Biochemist: The target is rhodanese from Rhodococcus, with this sequence: MSSELISPSEAVAGEATLVDVRSAPSRIEFGTLAGAIVVDKGDVAIEFGADNRDRSERIVVFCGSVEGSGPVVEKLKELGYTNVSHVDGGFPALRDDGLPIQGV

The starting minibinder is: SEEEEKLEKLLEILRIQIKGDKKIYETLKPKVIARFEQRLEENKDKPLVTVREMMLDDVYDMVDEYLKNN

Computed backbone of the complex, before any changes:
Amino acid sequence: MSSELISPSEAVAGEATLVDVRSAPSRIEFGTLAGAIVVDKGDVAIEFGADNRDRSERIVVFCGSVEGSGPVVEKLKELGYTNVSHVDGGFPALRDDGLPIQGV
Amino acid sequence: SEEEEKLEKLLEILRIQIKGDKKIYETLKPKVIARFEQRLEENKDKPLVTVREMMLDDVYDMVDEYLKNN
């Protein structure tokens, strides 16, 4: 089911917490989406698990592909987040769509 | 070839991440090769650098997943 799978244009349409879960070498070589926060996959519970964090927050996750971001989406849902999606085609699709990239 | 060069660099990254462990390498090398072939086919209209970009995260994810489960 692809309801949680969104396009690059949908990812940046409106306010969301944009979350880059790619490996550090990928971010260093290719940059990241402007405005994204960086969260290592092992740190998802640390970054998002606080009891007082708003579980209705819109979160958009991206990795090098959906294979990498899918497990993070599932982890966020396990933590109680109700508005979580990831990007069809991952970071390369965000870049190919012409979205602003910043160095890290 | 350029494809062979990219794959060899990905396999070298794998070797480094697993600190040369032979058993882990024998387990993961075929998975890396198979995923590389899959991504080449899926992205045949894209530059090869796009495939390498995806594969870099795949290699790190495969190692992390293996270590978590073993």

Structural biologist: Everything said here about structures and binding comes from computational prediction, with nothing measured.

Biochemist: Does the binder mutation Y60I improve binding, or is it a liability?

Structural biologist: Neither; it's predicted to be neutral. Y60, on the binder's third helix, rests against the target's S23 and P25. Isoleucine keeps only the S23 contact, so the aromatic ring seems dispensable. The starting sequence remains our template, meaning the best design so far, on which each variant is built.

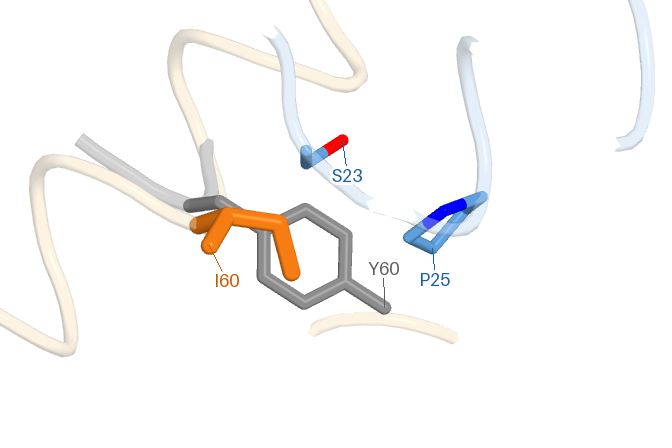
Y60I beside the target's S23 and P25, with the old side chain gray, the new one orange and target residues blue. Each close-up shows one of several predicted models, with close polar atoms joined by dashes; only those that persist from model to model count as bonds in the text.

Biochemist: I'm deciding whether to order the D57W variant. Does it bind better or worse than the template?

Structural biologist: Far worse; predicted binding drops sharply. D57, also on helix 3, fits against the target's R22 and C63 and hydrogen-bonds to S23, S26 and the backbone of S23 and G64. With tryptophan, no reliable binding arrangement emerges. Its bulky ring probably can neither fit this polar site nor replace those bonds.

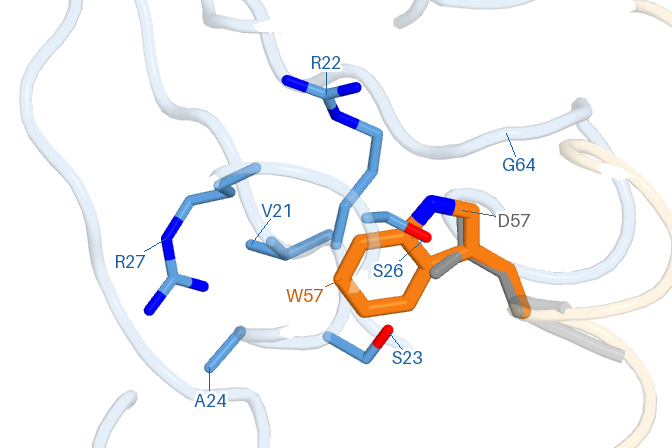
D57W overlaid on the template's pose, near target residues R22, S23, S26 and G64.

Biochemist: True or false: D57G makes it a weaker binder.

Structural biologist: True, it's predicted to be weaker, and its position on the target becomes uncertain. Glycine cannot crowd the site, which suggests that losing the aspartate's interactions is costly in itself. Its flexibility may also loosen the helix.

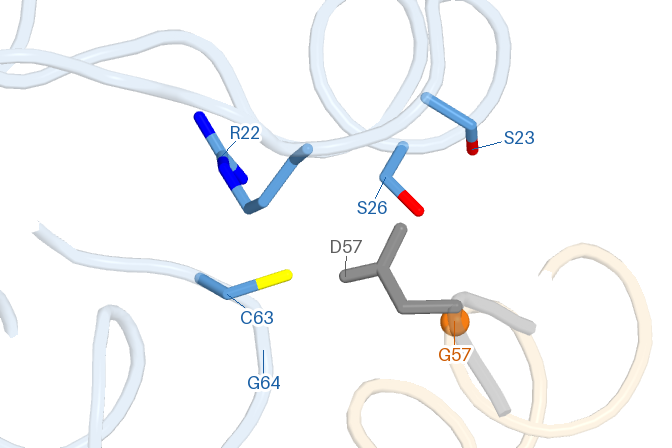
D57G with the target's R22, S23, S26, C63 and G64.

Biochemist: How does E53K stack up against the template on binding?

Structural biologist: Far behind it in the predictions. E53, on helix 3, lies against the target's F30 and P92 and forms a salt bridge with R95. The lysine variant has no convincing placement. A likely reason is that it brings a positive charge up to that arginine, turning attraction into repulsion.

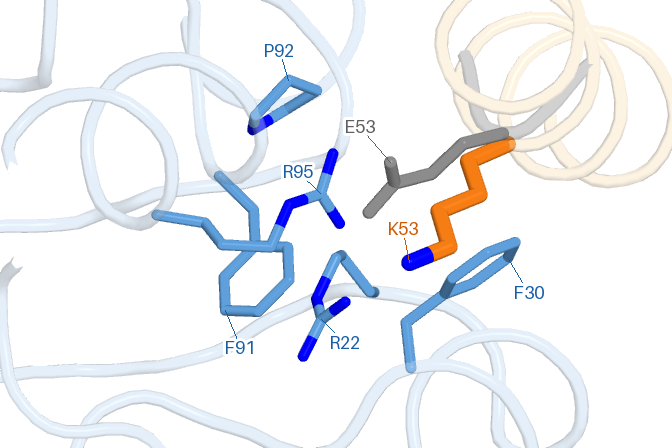
E53K overlaid on the template's pose, near target residues F30, P92 and R95.

Biochemist: Say we engineer L56E into the binder. Gain, loss, or no real change?

Structural biologist: No real change is expected. L56, on helix 3, sits against the target's P25 and S26. Glutamate gives up that packing and lands near the target's E29, another negative charge. Both changes sound unfavorable, so the contacts don't explain why it is tolerated.

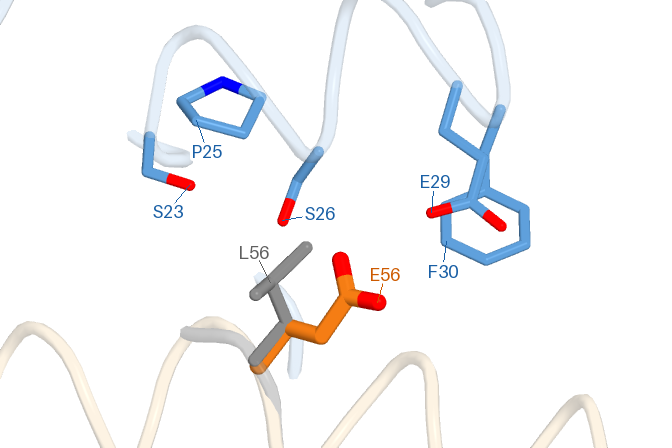
L56E among the target's P25, S26 and E29.

Biochemist: Evaluate V49I: better binder, worse binder, or equivalent?

Structural biologist: Equivalent, as modelled. V49, on helix 3, leans on the target's F30, whereas isoleucine only grazes that ring despite its extra carbon. This hydrophobic contact appears to count for little, and the template keeps valine.

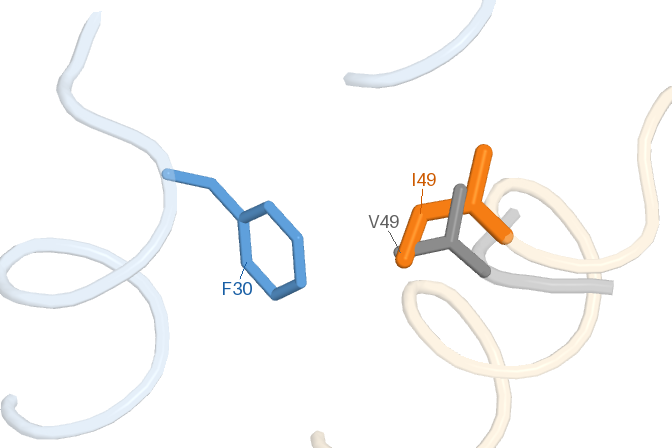
V49I next to the target's F30.

Biochemist: Is D58A an improvement or a liability?

Structural biologist: It's a predicted liability. D58, on helix 3, only brushes the target's S65, yet with alanine the binder has no well-defined place on the target. So faint a contact doesn't account for the loss. The aspartate might help through its charge or by supporting the binder's own structure, but that is conjecture.

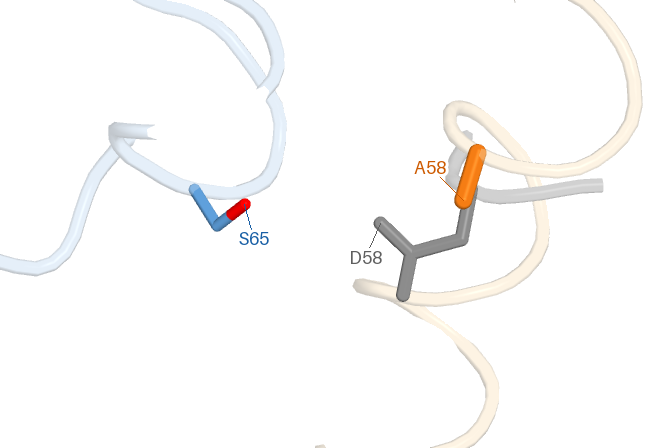
D58A next to the target's S65.

Biochemist: If I order D61S, should I expect better or worse binding than the template's?

Structural biologist: Worse; computed binding drops. D61, on helix 3, makes a salt bridge with the target's K41, and the serine variant cannot be placed with confidence. Serine is polar but shorter and uncharged, so the missing charge pair is the likely cause.

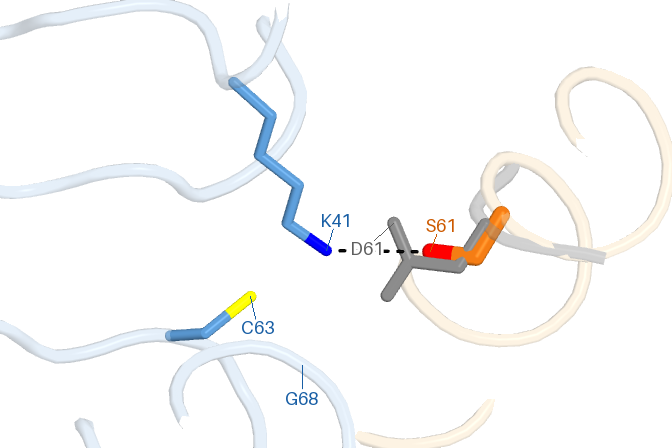
D61S with the target's K41, C63 and G68.

Biochemist: True or false: D57A weakens binding.

Structural biologist: True, and by a large predicted margin, with no dependable arrangement of the complex. Alanine suits a helix and adds no bulk, but its methyl group cannot make the aspartate's hydrogen bonds to the target's S23, S26 and G64. That points to the carboxylate itself as what this site needs.

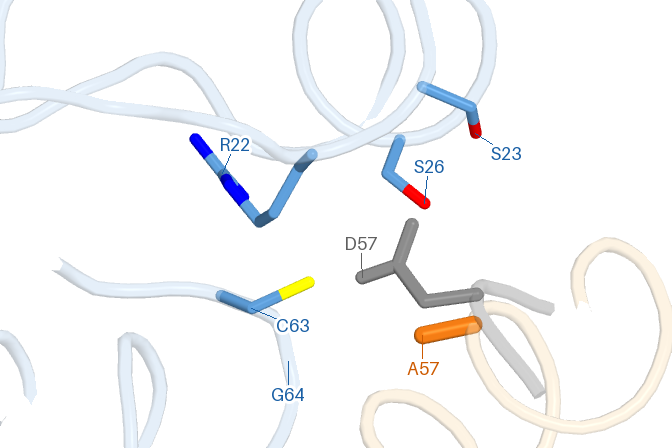
D57A among the target's R22, S23, S26, C63 and G64.

Biochemist: Where does L56T stand against the template?

Structural biologist: Far ahead of it in predicted binding, so it becomes the new template. Where leucine presses against the target's P25 and S26, threonine only skims S23, P25 and S26. Those lighter contacts don't explain the gain by themselves. Threonine is shorter than both leucine and glutamate, so it may let the helix settle more comfortably around the binder's neighboring D57.

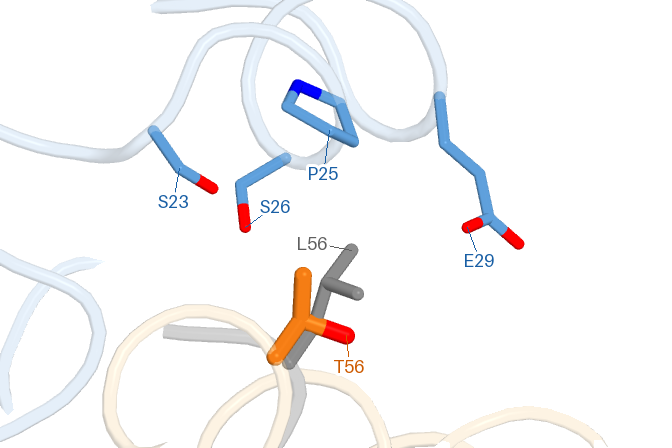
L56T beside the target's S23, P25, S26 and E29.

Biochemist: Suppose we put E53M into that template. Gain, loss, or no real change?

Structural biologist: No real change in the prediction. Methionine loses the salt bridge to the target's R95 but lies along F30, F91, P92 and R95. Elsewhere, the binder's R52, T56 and D57 pick up contacts with the target's F30, S26 and G64, respectively. The added packing plausibly offsets the lost charge pair, so a negative charge seems optional here. The template is unchanged.

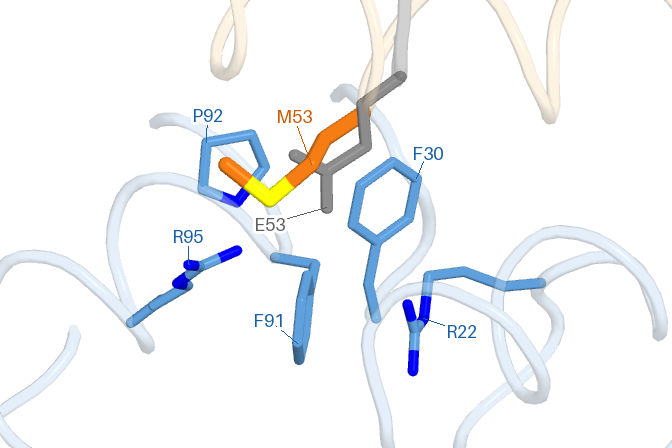
E53M with the target's F30, F91, P92 and R95.

Biochemist: And your verdict on E53T: better, worse, or equivalent?

Structural biologist: A better binder, as computed. Threonine also nestles against the target's F30, F91, P92 and R95, and it replaces glutamate's salt bridge with a hydrogen bond to R95. The binder's D57 gains contact with the target's G64, while the binder's V49 loses its packing with F30. Threonine may work because it combines packing like methionine's with a polar link to the arginine. The template is now L56T+E53T.

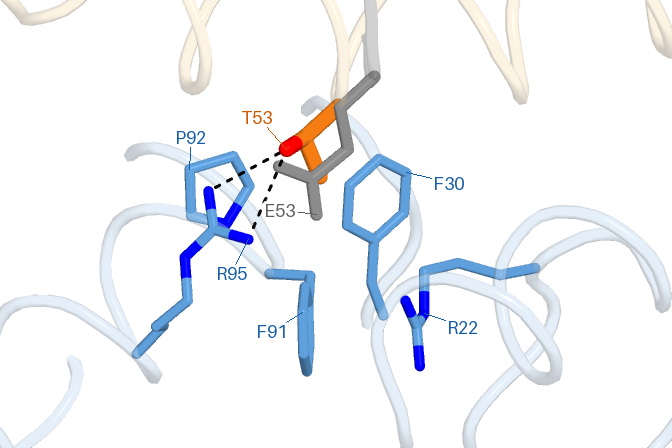
E53T among the target's F30, F91, P92 and R95.

Biochemist: Does D61K help binding, or is it a liability?

Structural biologist: It's predicted to be a severe liability. The aspartate that pairs with the target's K41 becomes a lysine itself, and no trustworthy complex results. Repulsion between the two positive charges is the natural reading, and it agrees with the serine variant in suggesting that this position needs an acid.

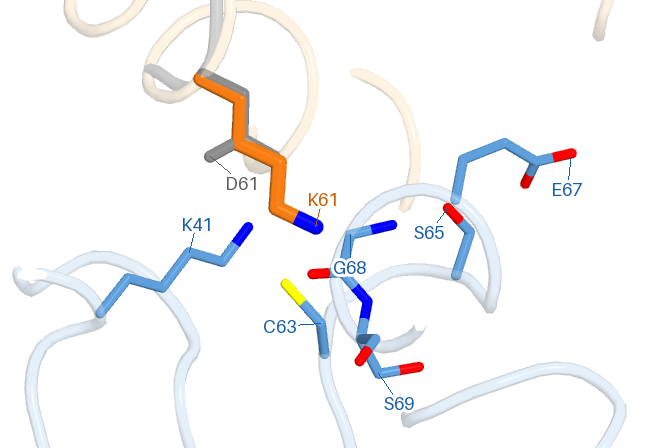
D61K overlaid on the template's pose, near target residues K41, S65 and E67.

Biochemist: I'm weighing an order for D61E. Better or worse than the template?

Structural biologist: Worse; modelled binding falls even though glutamate keeps the salt bridge to the target's K41. Charge alone therefore doesn't explain the preference. Glutamate is one methylene longer, and may have to adopt a less favorable shape, or give up more freedom, to make the same pair.

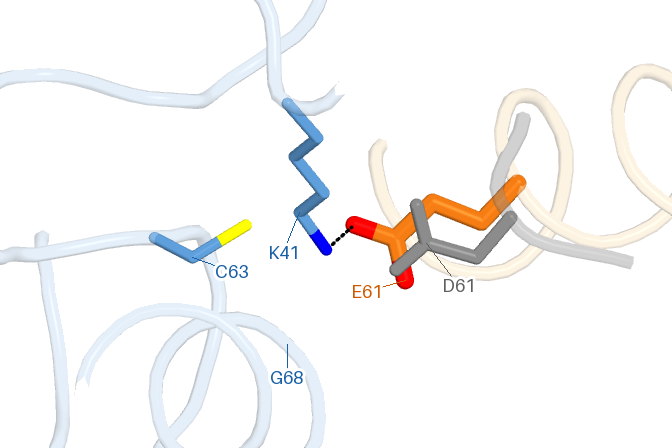
D61E beside the target's K41, C63 and G68.

Biochemist: True or false: D57P gives a weaker binder.

Structural biologist: True, it's expected to be much weaker. In this template, D57 sits against the target's R22, C63 and G64 and hydrogen-bonds to S26. With proline, the binder finds no clear seat. Proline removes the carboxylate, as the other substitutions here do, and probably also distorts helix 3 because it lacks a backbone amide hydrogen.

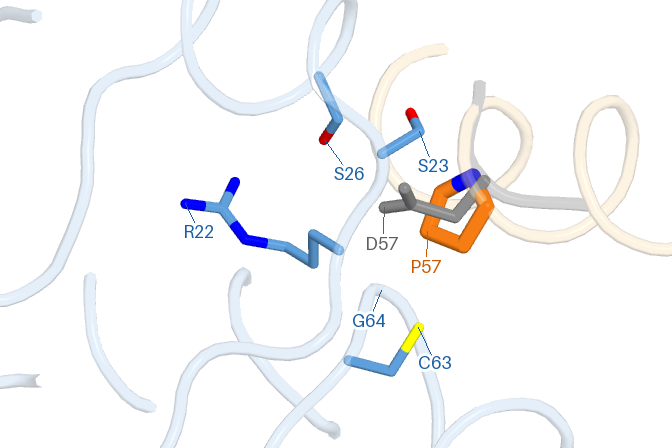
D57P overlaid on the template's pose, near target residues R22, S26, C63 and G64.

Biochemist: How does E42D compare with the template?

Structural biologist: Roughly level in predicted binding. Position 42 is on the binder's second helix, and neither glutamate nor aspartate makes a lasting contact with the target. Shortening such a side chain while keeping its charge presumably leaves the interface alone. We keep E42.

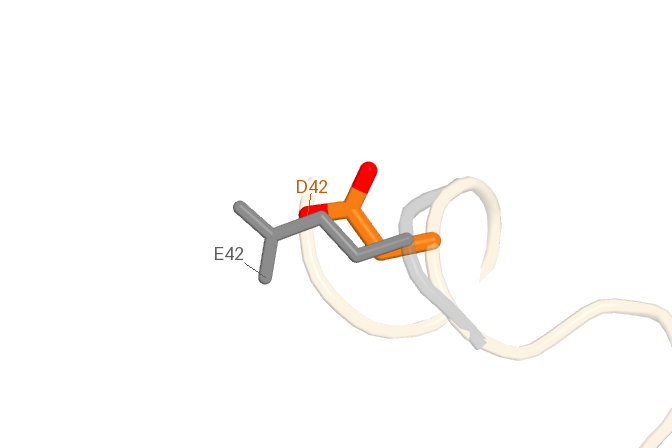
E42D on the binder, with no target residue close enough to draw.

Biochemist: Say we introduce Y60V. Is that a gain, a loss, or no real change?

Structural biologist: A predicted gain. In this template, tyrosine packs only against the target's S23, whereas valine meets both S23 and P25. The binder's T56 also comes to rest on P25. A compact hydrophobic group may fit more closely against that proline ring. The neutral Y60I belongs to a different template, so we can't tell whether size or context separates isoleucine from valine. The template becomes L56T+E53T+Y60V.

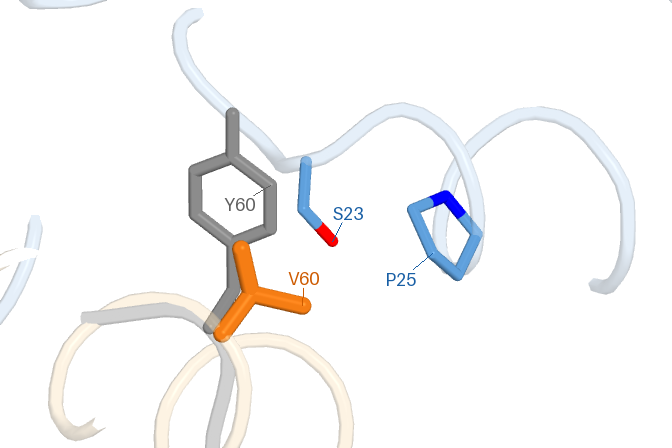
Y60V with the target's S23 and P25.

Biochemist: Evaluate R52Y: better, worse, or equivalent?

Structural biologist: Equivalent, by prediction. R52, on helix 3, forms a salt bridge with the target's E29. Tyrosine instead hydrogen-bonds to E29 and lies against E29 and F30. The binder's I13 gains contact with the target's P25, while the binder's T56 trades its P25 packing for hydrogen bonds to the target's S26 and, through a backbone contact, S23. These exchanges appear to balance out, and R52 stays.

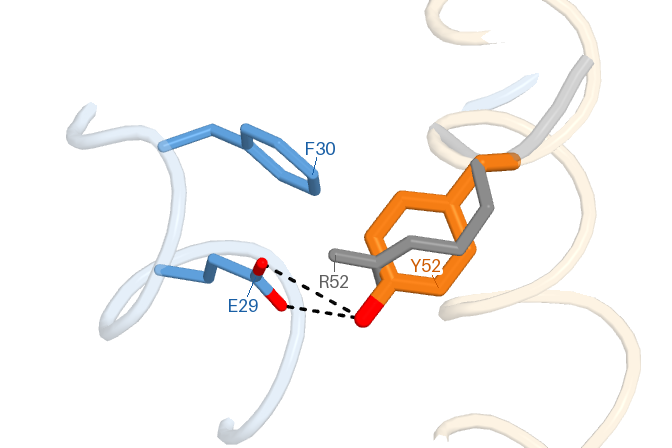
R52Y beside the target's E29 and F30.

Biochemist: Does V60A improve binding, or hurt it?

Structural biologist: Neither; it's computed to be neutral, so the template keeps valine. Alanine loses valine's packing against the target's S23 and P25, leaving just a glancing touch on S23. That suggests valine's advantage over tyrosine may owe more to shedding bulk than to its own contact with P25.

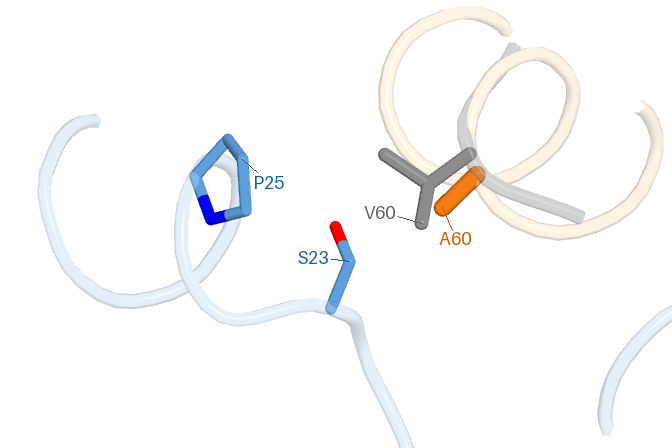
V60A next to the target's S23 and P25.

Biochemist: Which design ranks best overall?

Structural biologist: L56T+E53T+Y60V, which has a confidently modelled interface and is predicted to bind far better than the starting design. Its sequence is: SEEEEKLEKLLEILRIQIKGDKKIYETLKPKVIARFEQRLEENKDKPLVTVRTMMTDDVVDMVDEYLKNN

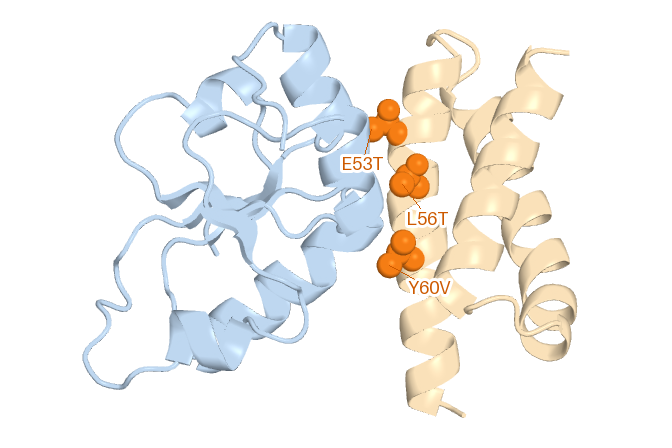
The whole final complex, with the target pale blue, the binder pale orange and the side chains that differ from the start as orange spheres.

Biochemist: So what does this target want from a binder?

Structural biologist: The predictions favor an interface carried by helix 3, with two well-placed aspartates. The binder's D57 sits against the target's R22, C63 and G64 and hydrogen-bonds to S23, S26 and G64; every replacement tried ranks lower. The binder's D61 pairs with the target's K41, where even glutamate falls short. The binder's D58 is also preferred over alanine, for reasons its contacts leave unclear.

Around these, compact side chains are favored: threonine at 53 to pack against the target's F30, F91 and P92 and hydrogen-bond to R95, threonine at 56 against the target's P25 and S26, and valine or alanine at 60 near the target's S23. Position 52 accepts arginine or tyrosine opposite the target's E29. The binder's R39 also reaches the target's S65 and E67, and the binder's T50 rests on the target's P92, though no variant tests either.

The predictions argue against giving up any of those three aspartates, and especially against tryptophan, alanine or proline at 57 and lysine at 53 or 61, where it would face a positive charge on the target.